Q: The target is a helix-turn-helix domain-containing protein: MSHRAATEPIGSALRIAPGFSATTVDDETGIETTLDAIYDADAGKYVVTTIVNRAIRPGFDEIALRHTAPQAILQVAVPQCVAVKLDKGWTTISELTQAEGRIIPDWLASEVVKRGTKTERMEVIQILYGASALAGLPPVRTVQVELGVPHRTASDWIGKARAAGYLKGMSYTPGRQADE

The starting design is a 94-residue minibinder: SEIEYYASVLLPLIKEAMKQDTSTEENLRKIAREIRDKFKEKVGVPEDIFVGAHIKRRKDKLIVLAEVGNLVFIFEVDIKTKEVFYRKYIEINF

Predicted starting complex, target first:
């Protein structure tokens, strides 16, 4: 999916889709779920506005009909909703993470850790924080893994980026990381 | 349907790829690239449609996500038995 849906800037290097819908069909349960979500700038996250569960075959799972895992759907969908600006232009988080399991390339991570200016480092922190927090994934761990730095360093750099205003419109609530 | 076709192509590719060593994140990334590349080879997806894959480790399972444009297919792999299950797809619209 092209980055074209990511029309709304939320940082110097990040754009997002203002909303999306997702339809999923679970083969095991026989339940179709349709979910609508919008970005809420005050909350700093995507907010689910509609969920519809529908049985689509005989023998469907009645317990699953009554329950949803909206965070699991968000974690899959949001990487297609968020685009970052790198030197080749705008690319979705989904496209960046394919096959390498990484948001930023190794050379950029190394450069930022070793020699990055405060501005370049804060932009990378904005990208990593946005790509994780908006999808309900832990930002400190994302920074640790992507940059190869200790927890204390990742936490410190996030704090500095927040103080400098790079993380506006992005929030993370601990405890959501188990929703996969 | 196209969704059923894609899932039917992905399932045996994932089963074969999971015969490899899955114990490290590096190997999981290599396996994901193999799944992506073999899927692209078997299916004439238009060049402007993104195709990708990645694998997440969850306790006693691996979760394989295969992305074809706005579709994401989700498979589960039992790490102990190497059995692969197709679970669902997610279609994302803007």
């Amino acid at each position: 999916m092209s980055h074209r849906a990511a029309t709304e800037p939320i940082g110097s290097a990040l754009r997002i889709a203002p909303g999306f819908s997702a339809t999923t069909v679970d083969d095991e349960t026989g339940i179709e779920t349709t979910l609508d979500a919008i970005y809420d700038a005050d909350a700093g996250k995507y907010v689910v506005t509609t969920i519809v569960n529908r049985a689509i075959r005989p023998g469907f799972d009645e317990i699953a009909l009554r329950h949803t895992a909206p965070q699991a759907i968000l974690q899959v969908a949001v990487p297609q909703c968020v685009a970052v600006k790198l030197d080749k232009g705008w690319t979705t988080i989904s496209e960046l993470t394919q096959a390498e399991g990484r948001i930023i390339p190794d050379w950029l991570a190394s450069e930022v850790v070793k020699r990055g200016t405060k501005t370049e480092r804060m932009e990378v922190i904005q990208i990593l924080y946005g790509a994780s927090a908006l999808a309900g994934l832990p930002p400190v761990r994302t920074v640790q893994v992507e940059l190869g730095v200790p927890h204390r360093t990742a936490s410190d750099w996030i704090g500095k980026a927040r103080a400098a205003g790079y993380l506006k419109g992005m929030s993370y609530t601990p405890g959501r990381q188990a929703d996969e | 349907s196209e969704i059923e076709y894609y899932a039917s192509v992905l399932l045996p590719l994932i089963k074969e790829a999971m015969k490899q060593d899955t114990s490290t994140e590096e190997n999981l990334r290599k396996i994901a690239r193999e799944i992506r590349d073999k899927f692209k080879e078997k299916v004439g997806v238009p060049e402007d449609i993104f195709v990708g894959a990645h694998i997440k480790r969850r306790k006693d399972k691996l979760i394989v996500l295969a992305e074809v444009g706005n579709l994401v297919f989700i498979f589960e792999v039992d790490i102990k038995t190497k059995e692969v299950f197709y679970r669902k797809y997610i279609e994302i619209n803007f």

Where do they meet?

A: All structures and binding outcomes here are computed predictions, not experimental measurements. The binder's fourth strand pairs with the target's backbone from Ser21 to Asp27, and binder Phe94 sits in a largely nonpolar patch at its end. Other binder residues meet the target's helices around Val76, Gln80, Ser94 and Gln98. Each variant is built on and compared with the reference, the best design so far.

Q: In the binder's first strand, Ala53 hydrogen-bonds through its backbone to target Gln98, and Arg58 rests against target Glu180. Is binding preserved in A53M/R58E?

A: Yes, it is predicted to be essentially preserved. Met53 only grazes Gln98, and Glu58 has no stable partner, suggesting that the original contacts contribute little here. The starting design remains the reference.

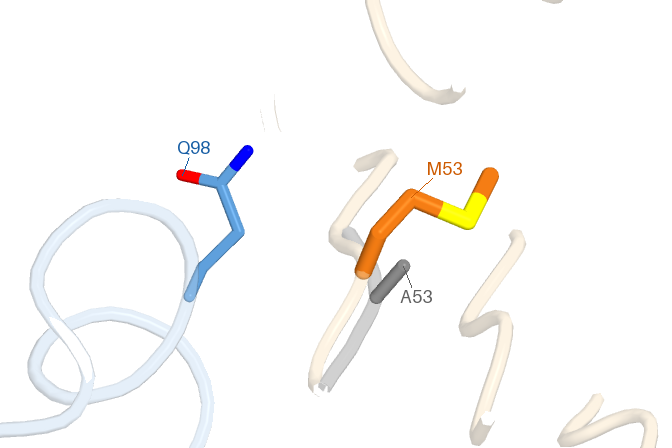
A53M beside target Gln98, with the old side chain gray, the new one orange and target residues blue. The close-ups each come from a single predicted structure, whose polar contacts are dashed; a bond that most other predictions lack is treated as absent in the text.

Q: Binder Glu67, in the second strand, hydrogen-bonds to target Gln80 and Ser94, while Tyr89, in the fourth, bonds through its backbone to target Thr24 and Val25. Does E67L/Y89W give better affinity?

A: No, predicted affinity is about equal. Leu67 cannot form side-chain hydrogen bonds but leans on target Gln98. Trp89 keeps the Thr24 bond and lies against target Thr23 and Val25. New packing may offset the lost bonds.

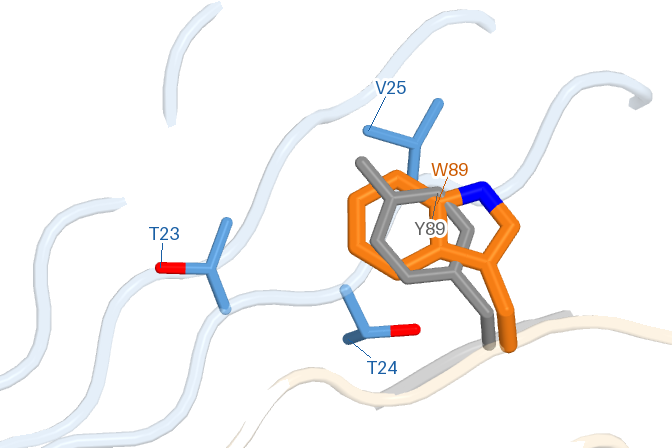
Y89W with target Thr23, Thr24 and Val25.

Q: Binder loop residues Gly69 and Asn70 only brush target Gln80. Is binding lost with G69Q/N70Y?

A: No, modelled binding is preserved. Tyr70 hydrogen-bonds to the backbone of target Ser2 and, through its own backbone, to Gln80, while Gln69 skims the target's N-terminus. Binder Phe94 loses contact with Gln80, so the changes may cancel.

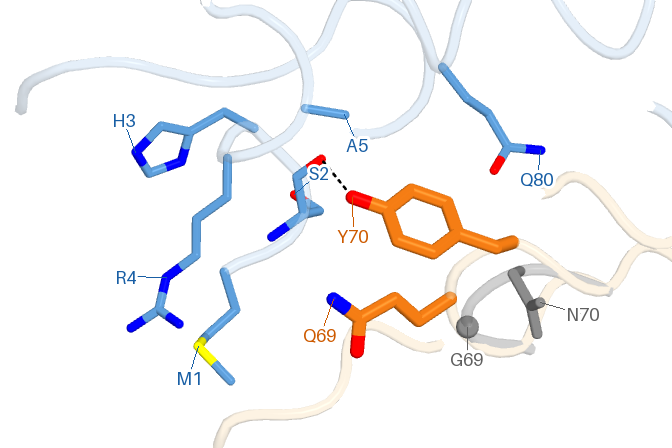
G69Q/N70Y with target Met1 to Ala5 and Gln80.

Q: Lys56, in the binder's first strand, has no lasting target contact. Does binding survive K56R?

A: Yes, it is essentially unchanged in the prediction. Arg56 keeps the positive charge and hydrogen-bonds to the backbone of target Gln75. A bond from such a flexible side chain may barely repay the cost of holding it still.

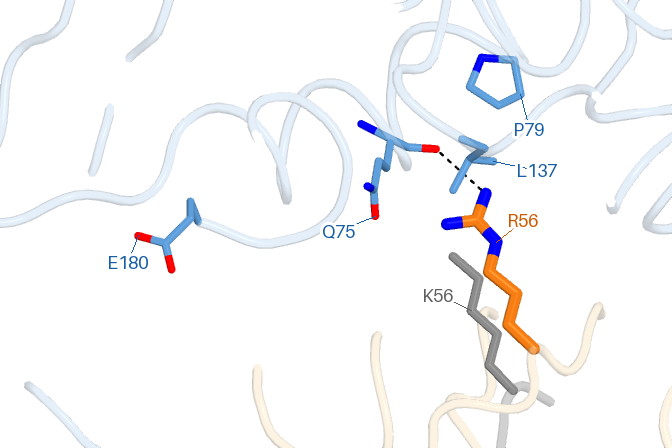
K56R with target Gln75, Pro79, Leu137 and Glu180.

Q: Binder Ile74, in the third strand, grazes target Val76, and Phe94 nestles among target Ala5, Ala17, Phe20, Gln80 and Cys81. Does I74K/F94M improve affinity?

A: No, computed affinity is about the same. Lys74 makes no steady contact, and Met94 keeps all those partners except Phe20. Flexible, nonpolar methionine seems an adequate substitute for the ring.

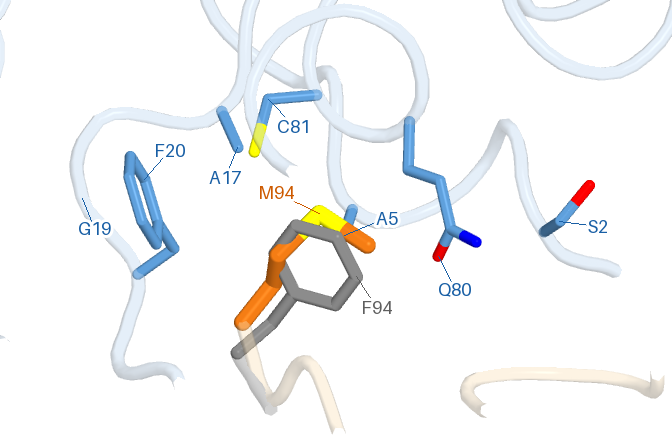
F94M with target Ala5, Ala17, Phe20, Gln80 and Cys81.

Q: Binder Phe50, in a loop, lies against target Glu95 and Gln98, and fourth-strand Ile90 against target Thr24 and Val76. Is binding lost with F50L/I90V?

A: No, it is predicted to hold. Leu50 keeps only Glu95, and Val90 only Val76. Either the lost contacts matter little here or the two mutations offset each other.

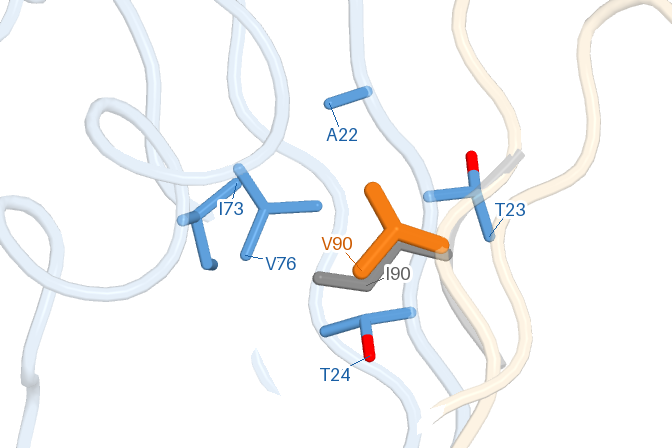
I90V with target Ala22, Thr23, Thr24, Ile73 and Val76.

Q: Arg36, in the binder's second helix, just reaches target Ala99. Is binding preserved in R36V?

A: Yes, modelled binding is essentially preserved. Val36 brushes target Gln98. Binder Phe50 and His54 gain contacts with target Ser94 and Thr97 respectively, while binder Arg87 loses its backbone bond to target Asp27. Position 36 appears peripheral.

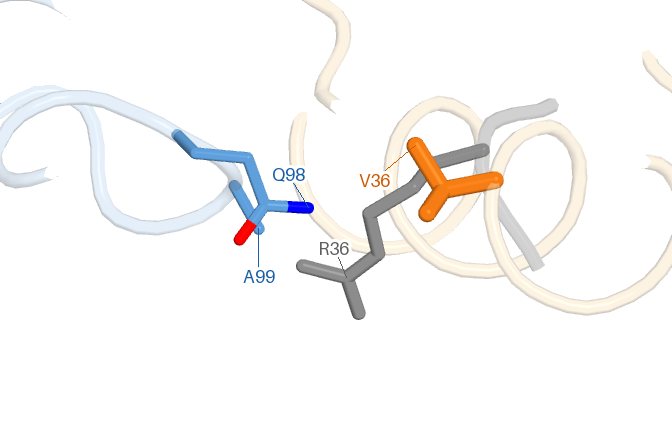
R36V with target Gln98 and Ala99.

Q: In that same helix, Arg29 skims target Glu100 and Gly101, while binder Val72, in the third strand, meets target Val76. Does R29Q/V72I give better affinity than the reference?

A: No, about equal affinity is expected. Gln29 hardly reaches Glu100, and binder Phe94 loses target Gln80. Ile72 still meets Val76, and its extra carbon apparently finds no new partner.

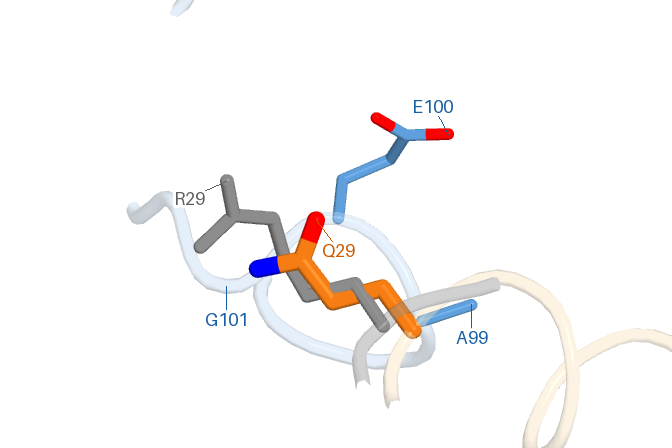
R29Q with target Ala99, Glu100 and Gly101.

Q: Back at the binder's C-terminus, Phe94 occupies the patch around target Phe20 and Cys81. Is binding lost with F94L?

A: No, predicted binding is retained. Leu94 keeps only target Ala5 and Cys81, while binder Ile92 gains target Val76. Together with the methionine variant, this suggests that the patch accepts several nonpolar shapes.

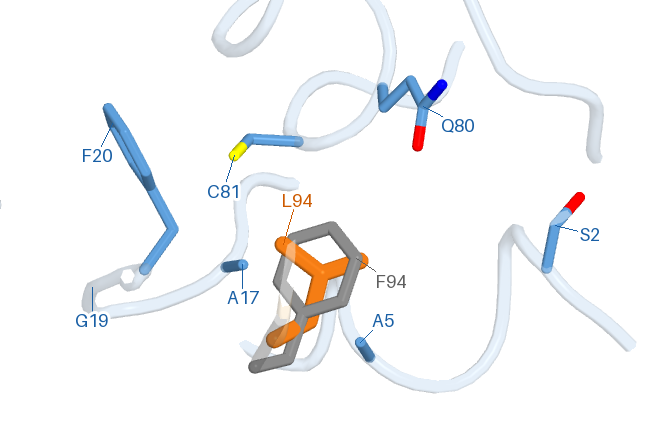
F94L with target Ala5, Ala17, Phe20, Gln80 and Cys81.

Q: Binder Gly69 makes only glancing contact with target Gln80 from its loop. Is binding preserved in G69D?

A: Yes, it is computed to stay about level. The backbone of Asp69 hydrogen-bonds to Gln80, but binder Glu67 lets go of that residue, so one interaction probably just replaces another.

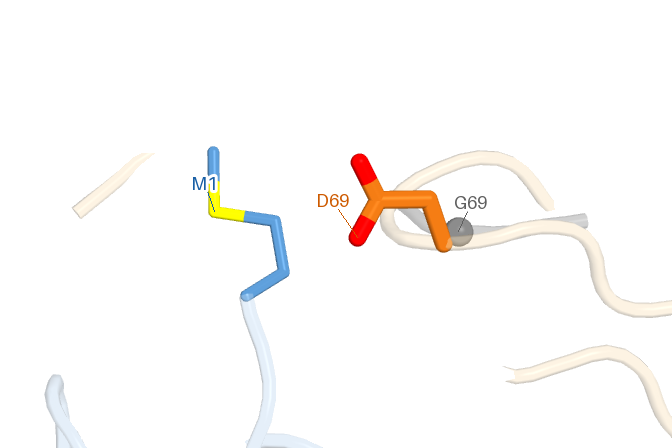
G69D with target Met1.

Q: Binder Arg29 sits in its helix at the fringe of target Glu100 and Gly101. Does R29M raise affinity?

A: No, predicted affinity is similar. Met29 touches the same pair just as lightly, and binder Glu67 again loses target Gln80. As with glutamine, the charge at position 29 seems dispensable. The reference is still the starting design.

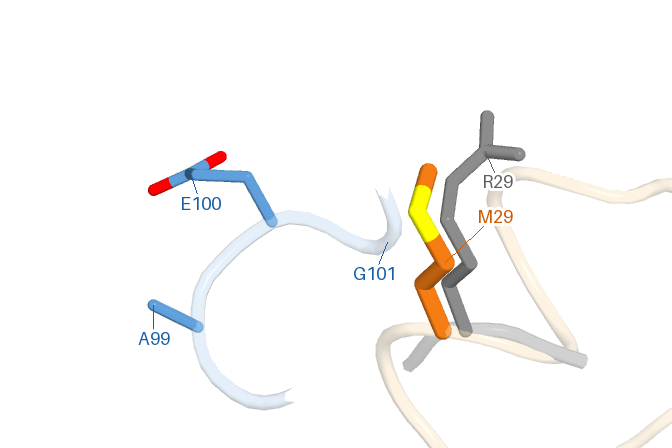
R29M with target Ala99, Glu100 and Gly101.

Q: In the binder's fourth strand, Tyr89 bonds to target Thr24 and Val25, and Ile90 contacts target Thr24 and Val76. Is binding lost with Y89Q/I90V?

A: No, predicted binding improves, and this variant becomes the reference. Gln89 keeps the backbone pairing and packing with Val25, and Val90 touches both Thr24 and Val76. Binder Phe50, His54 and Lys88 gain contacts with target Ser94, Thr97 and Thr24 respectively, while binder Glu67 loses target Gln80.

Smaller side chains may let the paired strands settle together, and valine is well suited to strands. Neither mutation appears alone, however, so the credit belongs to the pair.

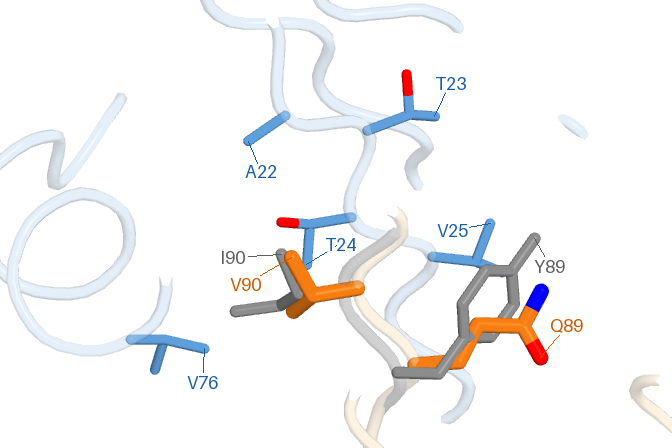
Y89Q/I90V with target Ala22 to Val25 and Val76.

Q: That leaves binder Glu67, in the second strand, with its hydrogen bond to target Ser94. Is binding preserved in E67Q?

A: It is predicted to be preserved and improved, so E67Q joins the reference. Gln67 keeps the Ser94 bond and also lies against target Gln98. Binder Ala53 now pairs backbone to backbone with Gln98, and the backbone of binder Leu65 bonds to it too. Binder Phe50 trades Ser94 for target Ala99, and binder Arg29 loses contacts with target Glu100.

A neutral amide is probably easier to bury than a carboxylate, particularly near target Glu95. Leucine, in E67L/Y89W, also removes the charge but brings no predicted gain, which suggests that keeping the hydrogen bond matters as well.

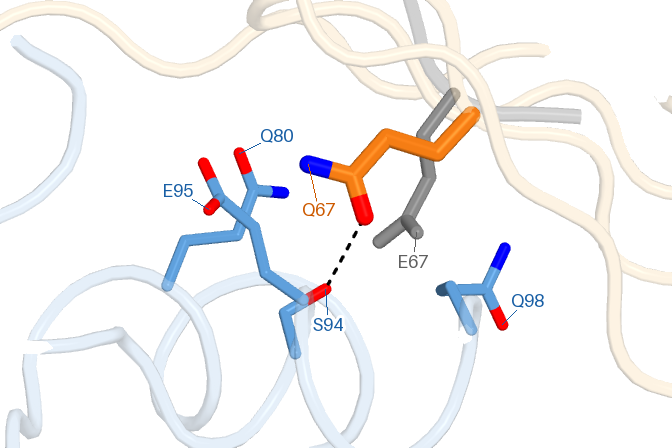
E67Q with target Gln80, Ser94, Glu95 and Gln98.

Q: Binder Arg58, in the first strand, now only brushes target Asp179 and Glu180, while fourth-strand Glu91 pairs with the backbone of target Thr23. Does R58Y/E91W give better affinity?

A: No, modelled affinity is about equal, and the reference stays. Tyr58 finds no stable partner, and Trp91 makes the same backbone bond. That bond does not involve the side chain, which likely explains the tolerance.

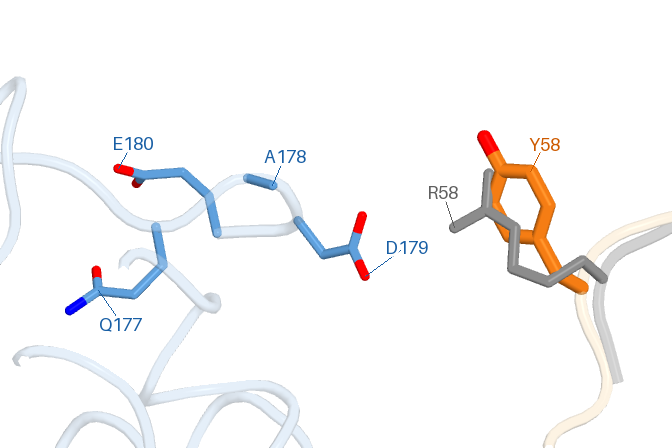
R58Y with target Gln177 to Glu180.

Q: Binder loop residue Asn70 grazes target Gln80, and fourth-strand Ile92 sits against target Phe20, Ala77 and Gln80. Is binding lost with N70Q/I92V?

A: No, the prediction is a gain, and both mutations enter the reference. Gln70 hydrogen-bonds through its backbone to Gln80, and Val92 keeps all of isoleucine's partners. The bond may help, although Tyr70 and Asp69 make similar ones without a net benefit. Valine may also fit more comfortably, but the two effects cannot be separated.

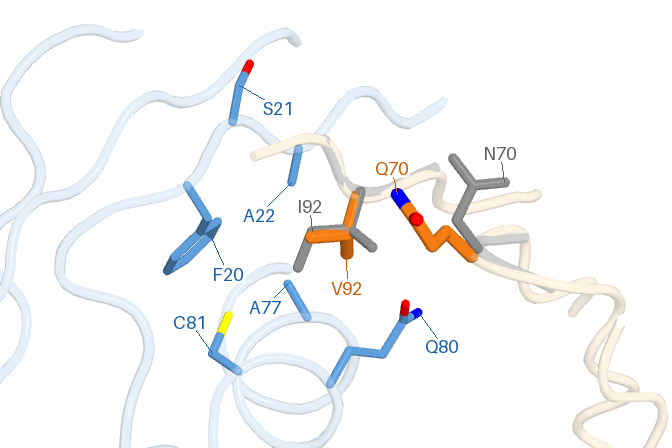
N70Q/I92V with target Phe20, Ala77, Gln80 and Cys81.

Q: From its loop, binder Phe50 now covers target Glu95, Gln98 and Ala99. Is binding preserved with F50L alone?

A: No, predicted binding is reduced, so Phe50 stays. Leu50 reaches only Glu95. Binder Gln67 loses its bond to target Ser94, and binder Tyr86 loses target Asp27. New contacts from binder Arg29 to target Gly101 and from binder Gly52 to Gln98 do not make up the difference.

The broad ring probably helps seat this target helix against the binder. The earlier tolerance of F50L/I90V may mean that Val90 compensates there, or that the ring matters more once Gln67 is present.

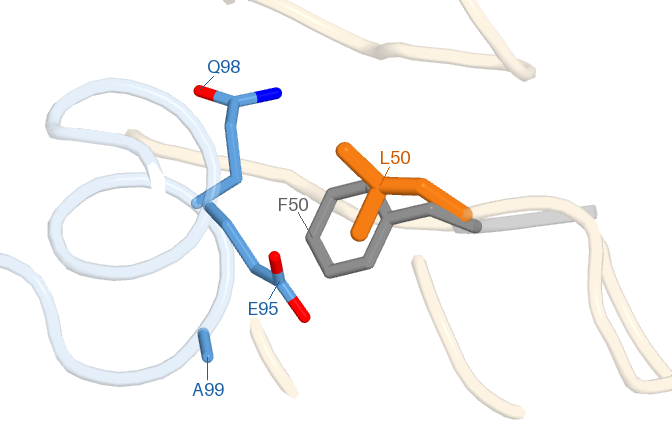
F50L with target Glu95, Gln98 and Ala99.

Q: Which design is best overall?

A: The one carrying E67Q/N70Q/Y89Q/I90V/I92V, which is predicted to bind far better than the start and has a confidently modelled interface: SEIEYYASVLLPLIKEAMKQDTSTEENLRKIAREIRDKFKEKVGVPEDIFVGAHIKRRKDKLIVLAQVGQLVFIFEVDIKTKEVFYRKQVEVNF

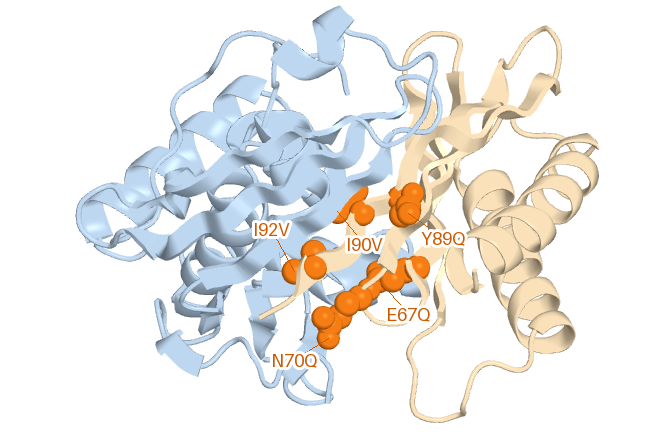
The final complex, with the target pale blue, the binder pale orange and side chains that differ from the start as orange spheres.

Q: What does this target want from a binder?

A: The predictions favor a strand, binder positions 87 to 93, whose backbone pairs with target Ser21, Thr23, Val25 and Asp27, with a salt bridge from binder Arg87 to target Glu28. Along it they favor modest side chains: Gln89 together with Val90, and Val92 together with Gln70 in the nearby loop. Binder positions 72, 90, 92 and 94 suit nonpolar residues that cover target Val76, Ala77, Phe20 and Cys81, though position 94 need not be aromatic.

At the target helix bearing Ser94 and Gln98, they favor a neutral hydrogen-bonding side chain at binder position 67, phenylalanine at 50, and backbone bonds from 53 and 65 to Gln98. Changes at the binder's fringe, such as positions 29, 36, 56 and 58, bring little predicted benefit. The choices to avoid are a negative charge at 67 and, once Gln67 is in place, trading the ring at 50 for leucine.